# Nanobody mutations against a plasmid stabilization protein

The target is a plasmid stabilization protein, or possibly one domain of it. Its binding site spans helices, strands and loops, and mixes hydrophobic side chains with charged ones. The binder is a 120-residue nanobody.

Target sequence: MTIPCQVKFIDDELEKAFNSLSDEDPVKKAIIRAIQNIREDYQAGEYIPKNKIPKAYLKKYGINNVRVYDLPSAWRLMYTITGSSEIGIISVILDWMNHKDYEKLFGF

Starting binder sequence: QVQLQESGGGLVQAGGSLRLSCAASGSTFSIIAIDWDRQAPGKQRELVATIFRLGVTYYADSVKGRFTISRDNAKNTVYLQMNSLKPEDTAVYYCNANVYGALGGQEEYWGQGTQVTVSS

Predicted structure:
């Protein structure tokens, strides 16, 4: 079962980083496709176990759930699910990075 | 493009403290993470600490509990507070920015390094 959602960036600075990527950048193209897939189904990314969610995400931003969408070349796009029955489901993009930084961020 | 400038190194007695600074300029919105690395004579460069865009921090086991990485966004500066210093902490310390790169990659930008010497 697919469950559609809206997709947003967590802040204007991350959106500026995305918009500043070259349109020919394979990572930018992959993020665009990932956003399209997440819009069609918020469960497109894989769930991160709760005990692996960084404490700073919860304490500073109230982020208590994280999903990860695999991008080509071992990049990872992270997002969190929010919203309500009144406003619908919103997927908020937190960051994207290569596999080395991803492992360091989550403690793998 | 990102430029990094380290400062704050020096000579300190064992048990003492130093604070290193890494001032970032240029396209700082594209920074994924800032690392502090160190390299002692005759040894390979090793990761010391990392701070990510949303404030998640990482520390190597050898410095955990003694070193603290932090960021002042208004100054675009990352700090490494080094407490309870040991002679084994003697090294050149480098800051490094991992940046969203062109054409499907990540790019790294390095500072020049700053010497930290801990005497017994």
């Amino acid at each position: 079962m697919t469950i559609p959602c809206q997709v947003k960036f967590i802040d204007d600075e991350l959106e500026k980083a995305f918009n500043s990527l070259s349109d020919e950048d394979p990572v930018k193209k992959a993020i665009i496709r990932a956003i399209q897939n997440i819009r069609e189904d918020y469960q497109a990314g894989e769930y991160i176990p709760k005990n692996k969610i960084p404490k700073a995400y919860l304490k500073k931003y109230g982020i208590n759930n994280v999903r990860v969408y695999d991008l080509p070349s071992a990049w990872r796009l992270m997002y969190t699910i929010t919203g309500s029955s009144e406003i619908g489901i919103i997927s908020v993009i937190l960051d994207w990075m290569n596999h080395k930084d991803y492992e360091k961020l989550f403690g793998f | 493009q990102v430029q990094l400038q380290e400062s704050g190194g020096g000579l300190v007695q064992a048990g003492g403290s130093l604070r290193l600074s890494c001032a970032a300029s240029g396209s700082t919105f594209s920074i994924i993470a800032i690392d502090w690395d160190r390299q002692a004579p005759g040894k390979q460069r090793e990761l010391v600490a990392t701070i990510f865009r949303l404030g998640v921090t990482y520390y190597a086991d050898s410095v955990k509990g003694r070193f603290t990485i932090s960021r002042d966004n208004a100054k675009n500066t990352v700090y490494l507070q080094m407490n309870s210093l040991k002679p084994e902490d003697t090294a050149v310390y480098y800051c490094n920015a991992n940046v969203y790169g062109a054409l499907g990659g990540q790019e790294e930008y390095w500072g020049q390094g700053t010497q930290v010497t801990v005497s017994s």

All complexes here are computed models, and all outcomes are predictions rather than measurements. Numbering is sequential along each chain and follows no antibody scheme.

At the start, CDR1 lies against target Lys16, Ala17, Ser20 and Met97. CDR2 covers a surface that includes target Tyr57, Tyr61, Lys104 and Leu105, while CDR3 reaches Asp25, Trp75, Asp95, Trp96 and their neighbours. Each mutant is made from and compared with the incumbent, the best design so far.

## L54Y

Following L54Y, the binder is predicted to bind the target more weakly. In CDR2, Leu54 rests against target Ile10, Tyr57, Tyr61 and Leu94. Tyrosine keeps the aromatic neighbours but exchanges Ile10 and Leu94 for Asp95, suggesting that the larger, more polar ring fits this hydrophobic patch less well. Leu54 stays.

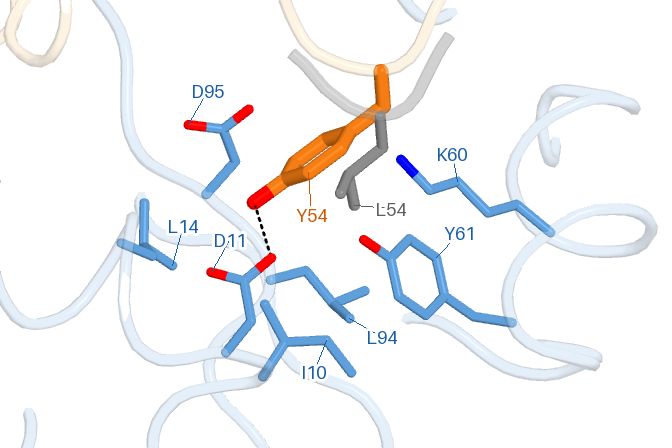
L54Y, with the old side chain in gray, the new one in orange, and target residues including Ile10, Tyr61, Leu94 and Asp95 in blue. Dashes in these pictures mark polar contacts in a single prediction; the text follows the consensus of the predictions, so the two can differ.

## Y100H

Predicted engagement of the target intensifies with Y100H. In CDR3, Tyr100 contacts target Ala17 and Trp96 and hydrogen-bonds to Asp95. Histidine gives up Ala17, keeps the rest and adds a hydrogen bond to Trp96, while binder Arg53 gains a salt bridge to Asp95. The compact ring, able to both donate and accept hydrogen bonds, probably suits these polar partners better. This mutant becomes the incumbent.

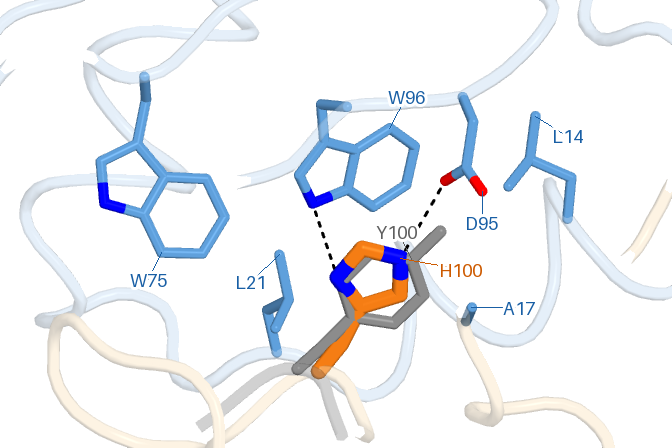
Y100H beside target Ala17, Trp75, Asp95 and Trp96.

## D35G

With D35G included, the binder is expected to track the incumbent closely. Glycine removes the salt bridge from CDR1 to target Lys104, and binder Thr50 loses its hydrogen bond to that lysine. A new hydrogen bond from the binder's own Asn98 to target Asp101 may compensate. Asp35 is retained.

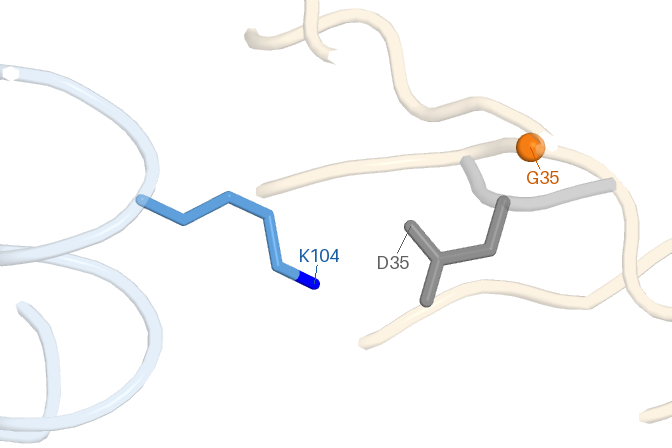
D35G beside target Lys104.

## H100V

Bearing H100V, the binder is predicted to bind much less strongly. Valine settles against target Leu21, Val27 and Trp75, but its side chain cannot make histidine's hydrogen bonds to Asp95 and Trp96. Among other shifts, binder Phe29 loses target Glu13 and Ala17. Hydrophobic contact appears to be a poor substitute for the polar ring, and His100 stays.

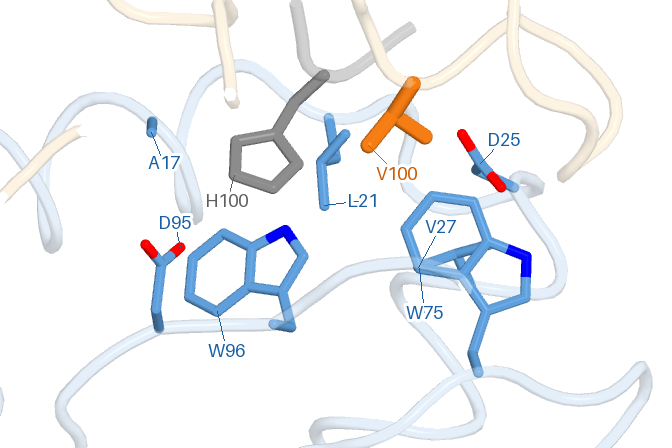
H100V among target Leu21, Val27, Trp75, Asp95 and Trp96.

## Y58D

Y58D versus the incumbent is a tie in predicted binding. In CDR2, Tyr58 leans on target Lys104, whereas aspartate only grazes it and forms no salt bridge despite the opposite charge. The ring's contact therefore seems to contribute little. The incumbent is unchanged.

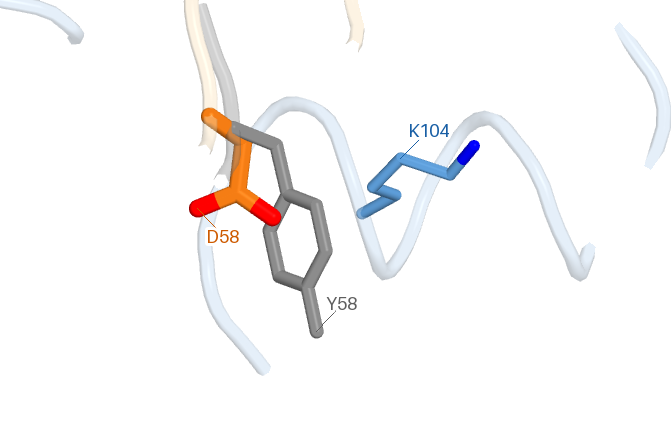
Y58D near target Lys104.

## H100A

In terms of predicted binding, H100A is a large step backward. Alanine only brushes target Leu21, Trp75 and Trp96, and the hydrogen bonds to Asp95 and Trp96 disappear. Binder Ile32 picks up target Trp75, but binder Gln106 loses its hold on target Asn98. As with valine, losing histidine's polar contacts is the likely cost, so His100 remains.

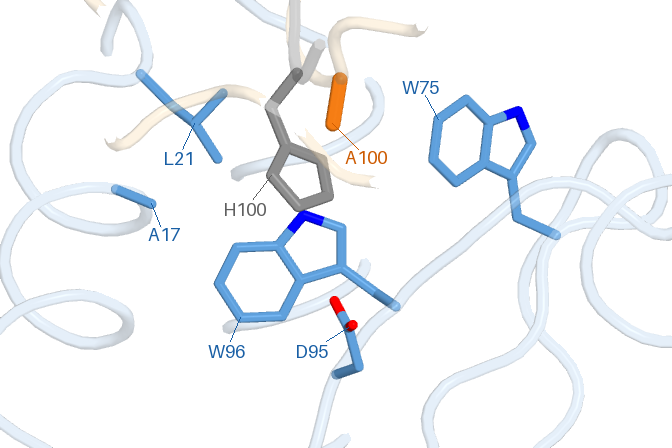
H100A with target Leu21, Trp75, Asp95 and Trp96.

## F52P

Following F52P, modelled binding is far weaker. In CDR2, Phe52 lies against target Met97, Asp101, Lys104 and Leu105. The proline mutant cannot be placed reliably on the target, so its contacts are unknown. Proline removes the aromatic surface and constrains the backbone, and either could matter. Phe52 stays.

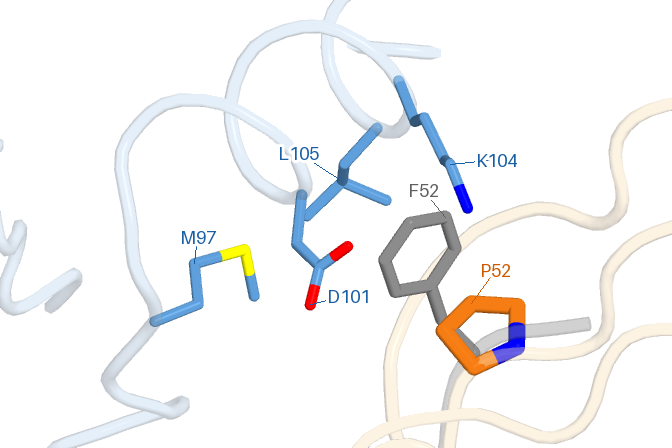
F52P with target Met97, Asp101, Lys104 and Leu105.

## T50S

Computed engagement of the target persists essentially unchanged with T50S. Like threonine, serine at this CDR2 position touches target Lys104 and hydrogen-bonds to it. The hydroxyl survives, and the missing methyl group appears dispensable. The mutation is not carried forward.

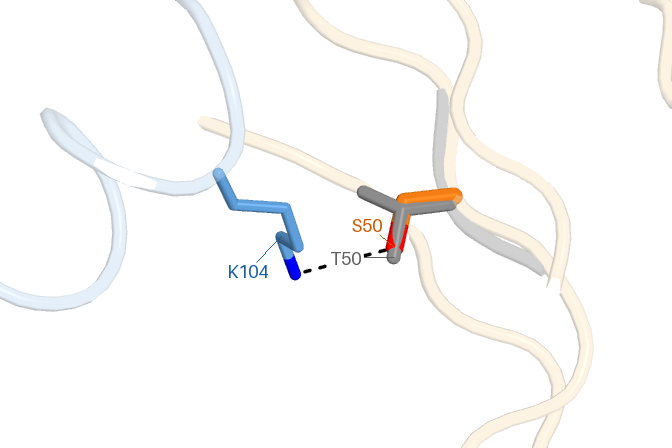
T50S next to target Lys104.

## F52L

As long as F52L is included, the binder is expected to underperform the incumbent by a wide margin. Leucine keeps target Met97 but loses Asp101, Lys104 and Leu105, although binder Ile32 now reaches Asp101. A branched aliphatic side chain apparently cannot cover this surface as the flat ring does. Phe52 is kept.

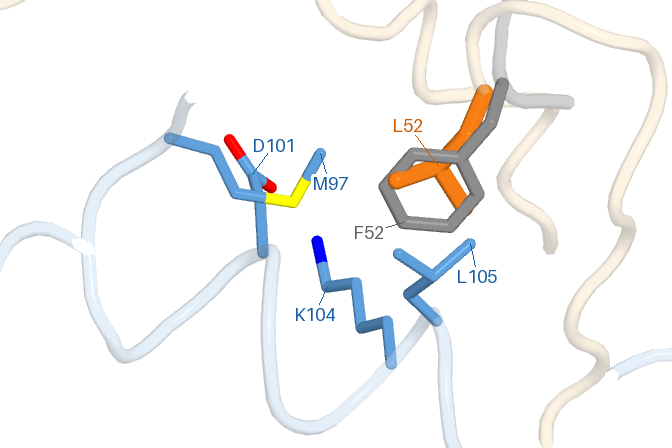
F52L beside target Met97, Asp101, Lys104 and Leu105.

## R53V

Bearing R53V, the binder is predicted to bind less strongly. In the incumbent, Arg53 of CDR2 forms salt bridges with target Asp11 and Asp95 and lies along Leu14. Short, neutral valine hardly reaches Asp95, and binder Leu54 loses target Leu94. Both charge and length probably matter at this acidic spot, so Arg53 stays.

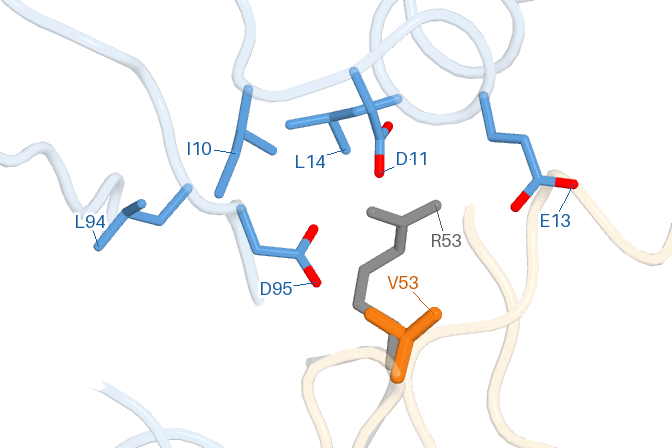
R53V among target Asp11, Leu14, Leu94 and Asp95.

## T50W

T50W versus the incumbent ends level in modelled binding. Tryptophan still touches target Lys104 but lacks threonine's hydrogen bond, and binder Tyr58 loses that lysine. Binder Arg53 trades its salt bridge with target Asp95 for one with Glu13 and bonds to the Leu94 backbone, while binder Arg71 also pairs with Glu13. Gains and losses may cancel. Thr50 remains.

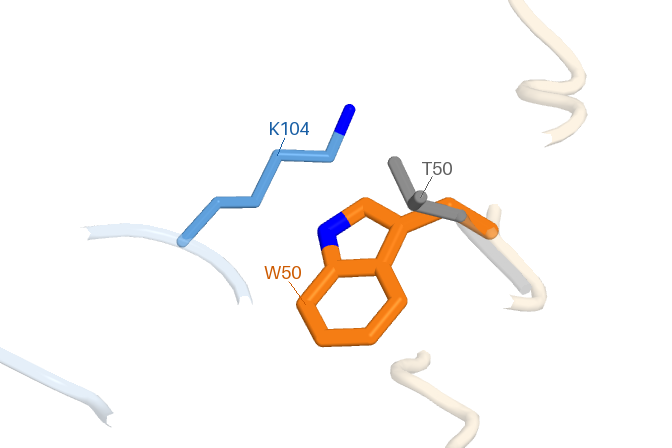
T50W alongside target Lys104.

## R53L

For predicted binding, R53L is a major step back from the incumbent. Leucine loses the salt bridges to target Asp11 and Asp95 and only skims Leu14 and Asp95. Binder His100 also loses its hydrogen bond to target Trp96. The missing charge is again a plausible cause, and the disturbance at His100 may be why leucine fares worse than valine. Arg53 is retained.

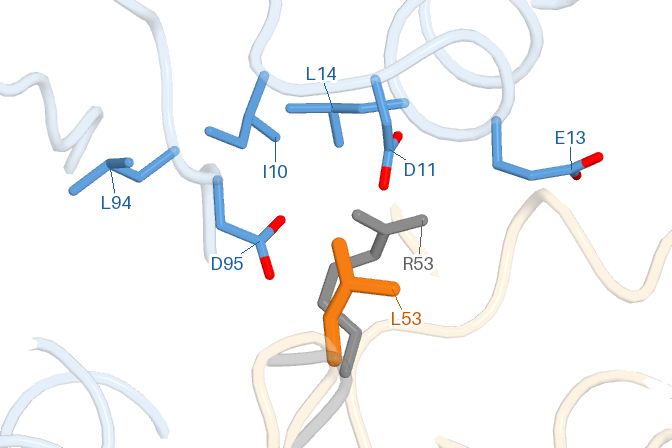
R53L with target Asp11, Glu13, Leu14 and Asp95.

## Y58H

Following Y58H, the binder is predicted to bind about as strongly as before. Histidine rests on target Lys104 just as tyrosine does, so one polar ring replaces another without adding an interaction. The incumbent stands.

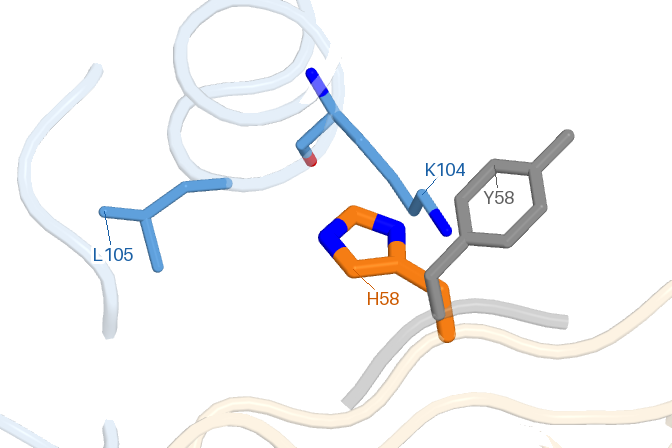
Y58H near target Lys104 and Leu105.

## Q106Y

Modelled engagement of the target wanes sharply with Q106Y. In CDR3, Gln106 contacts target Trp75 and Asn98 and hydrogen-bonds to Asp101 and the Asn98 backbone. Tyrosine preserves all but that backbone bond, and binder Ala102 gains a main-chain bond with target Ser22. The slim amide may fit in a way the ring cannot, though the contacts do not fully explain so large a drop. Gln106 stays.

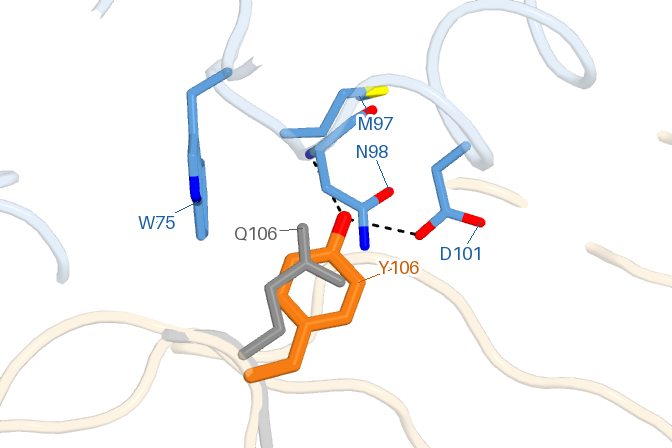
Q106Y among target Trp75, Met97, Asn98 and Asp101.

## Y58K

With Y58K included, the binder is expected to outbind the incumbent. Where tyrosine only leans on target Lys104, lysine contacts Lys104 and Leu105 and hydrogen-bonds to their backbones, although binder Phe52 loses target Asp101. The flexible chain probably delivers its ammonium group to carbonyls exposed near the helix end, an interaction not seen with tyrosine, aspartate or histidine. Y58K/Y100H becomes the incumbent.

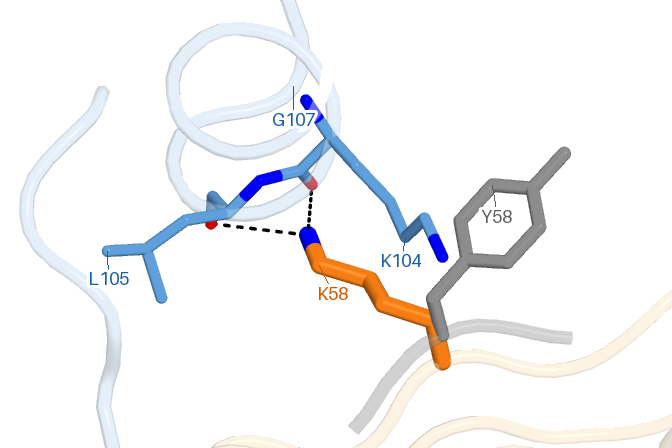
Y58K beside target Lys104, Leu105 and Gly107.

## D35I

Bearing D35I, the binder has about the same predicted affinity. Isoleucine replaces the salt bridge to target Lys104 with a glancing contact. Meanwhile, binder Asn98 gains a hydrogen bond to target Asp101, and binder His100 gains one to the target Trp96 backbone. As with glycine, the salt bridge seems replaceable, but Asp35 stays in the incumbent.

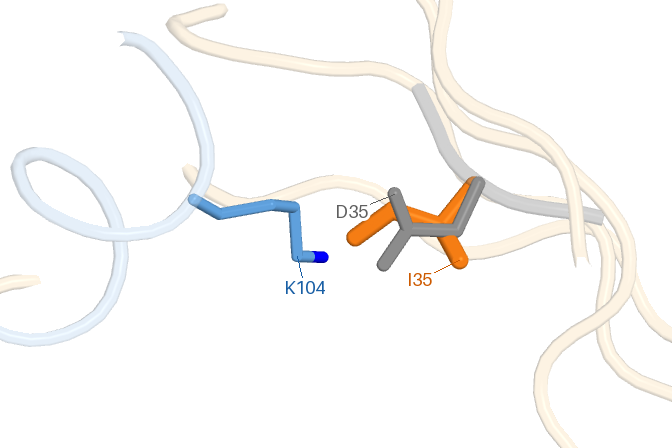
D35I next to target Lys104.

## L103Y

L103Y versus the incumbent gives neither side an advantage in computed binding. In CDR3, Leu103 touches target Asp25, while tyrosine touches nearby Ser22 instead. Swapping one contact on this polar loop for another appears to be an even trade. Leu103 remains.

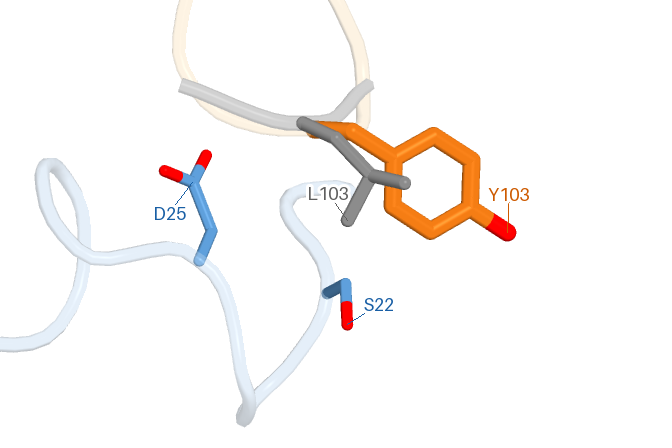
L103Y near target Ser22 and Asp25.

## F52M

In terms of predicted binding, F52M is a long step backward. In the current incumbent, Phe52 rests on target Lys104 and Leu105. Methionine reaches these plus Met97 and Asp101, yet binder Thr50 and Lys58 lose their hydrogen bonds to Lys104. The rigid ring may support the arrangement around that lysine in a way a flexible chain cannot. Phe52 is kept.

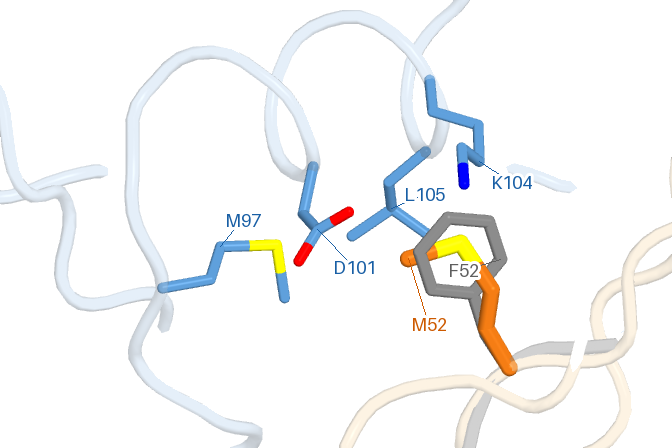
F52M among target Met97, Asp101, Lys104 and Leu105.

## A102P

Following A102P, modelled binding is about as strong as before. In CDR3, Ala102 makes only faint contact with target Asp25, while proline at this position forms a backbone-to-backbone hydrogen bond with target Ser22. The loop seems to tolerate the constraint, but the new bond brings no clear benefit. Ala102 stays.

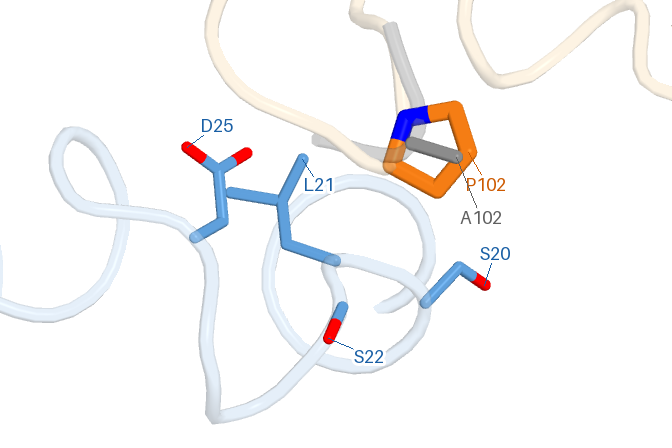
A102P beside target Ser20, Leu21, Ser22 and Asp25.

## The final design and what the target favors

The best design is Y58K/Y100H. It is predicted to bind far better than the starting nanobody, and its interface is modelled with confidence.

Final binder sequence: QVQLQESGGGLVQAGGSLRLSCAASGSTFSIIAIDWDRQAPGKQRELVATIFRLGVTKYADSVKGRFTISRDNAKNTVYLQMNSLKPEDTAVYYCNANVHGALGGQEEYWGQGTQVTVSS

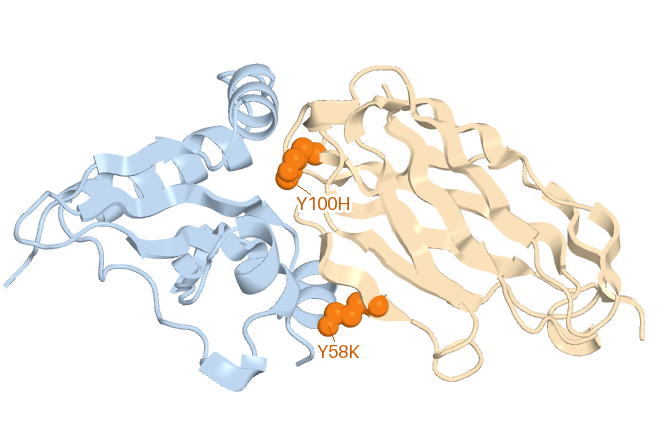
The whole final complex, with the target in pale blue, the binder in pale orange and the Y58K/Y100H side chains as orange spheres.

The predictions favor well-placed polar groups around a close hydrophobic fit. In CDR3, they favor histidine at 100, hydrogen-bonded to target Asp95 and Trp96, and glutamine at 106, bonded to target Asp101 and the Asn98 backbone. In CDR2, they favor long, positive side chains: arginine at 53 for target Asp95, and lysine at 58 for the backbone of target Lys104 and Leu105. Among these, binder Phe52 supplies an aromatic face, and binder Leu54 fits against target Tyr57, Tyr61 and Leu94.

Binder positions 35, 50, 102 and 103 tolerate the substitutions tried, so even a modelled salt bridge need not be essential. The predictions argue against aliphatic replacements at 53 or 100, tyrosine at 54 or 106, and removing the aromatic ring at 52, even when its replacement touches more of the target.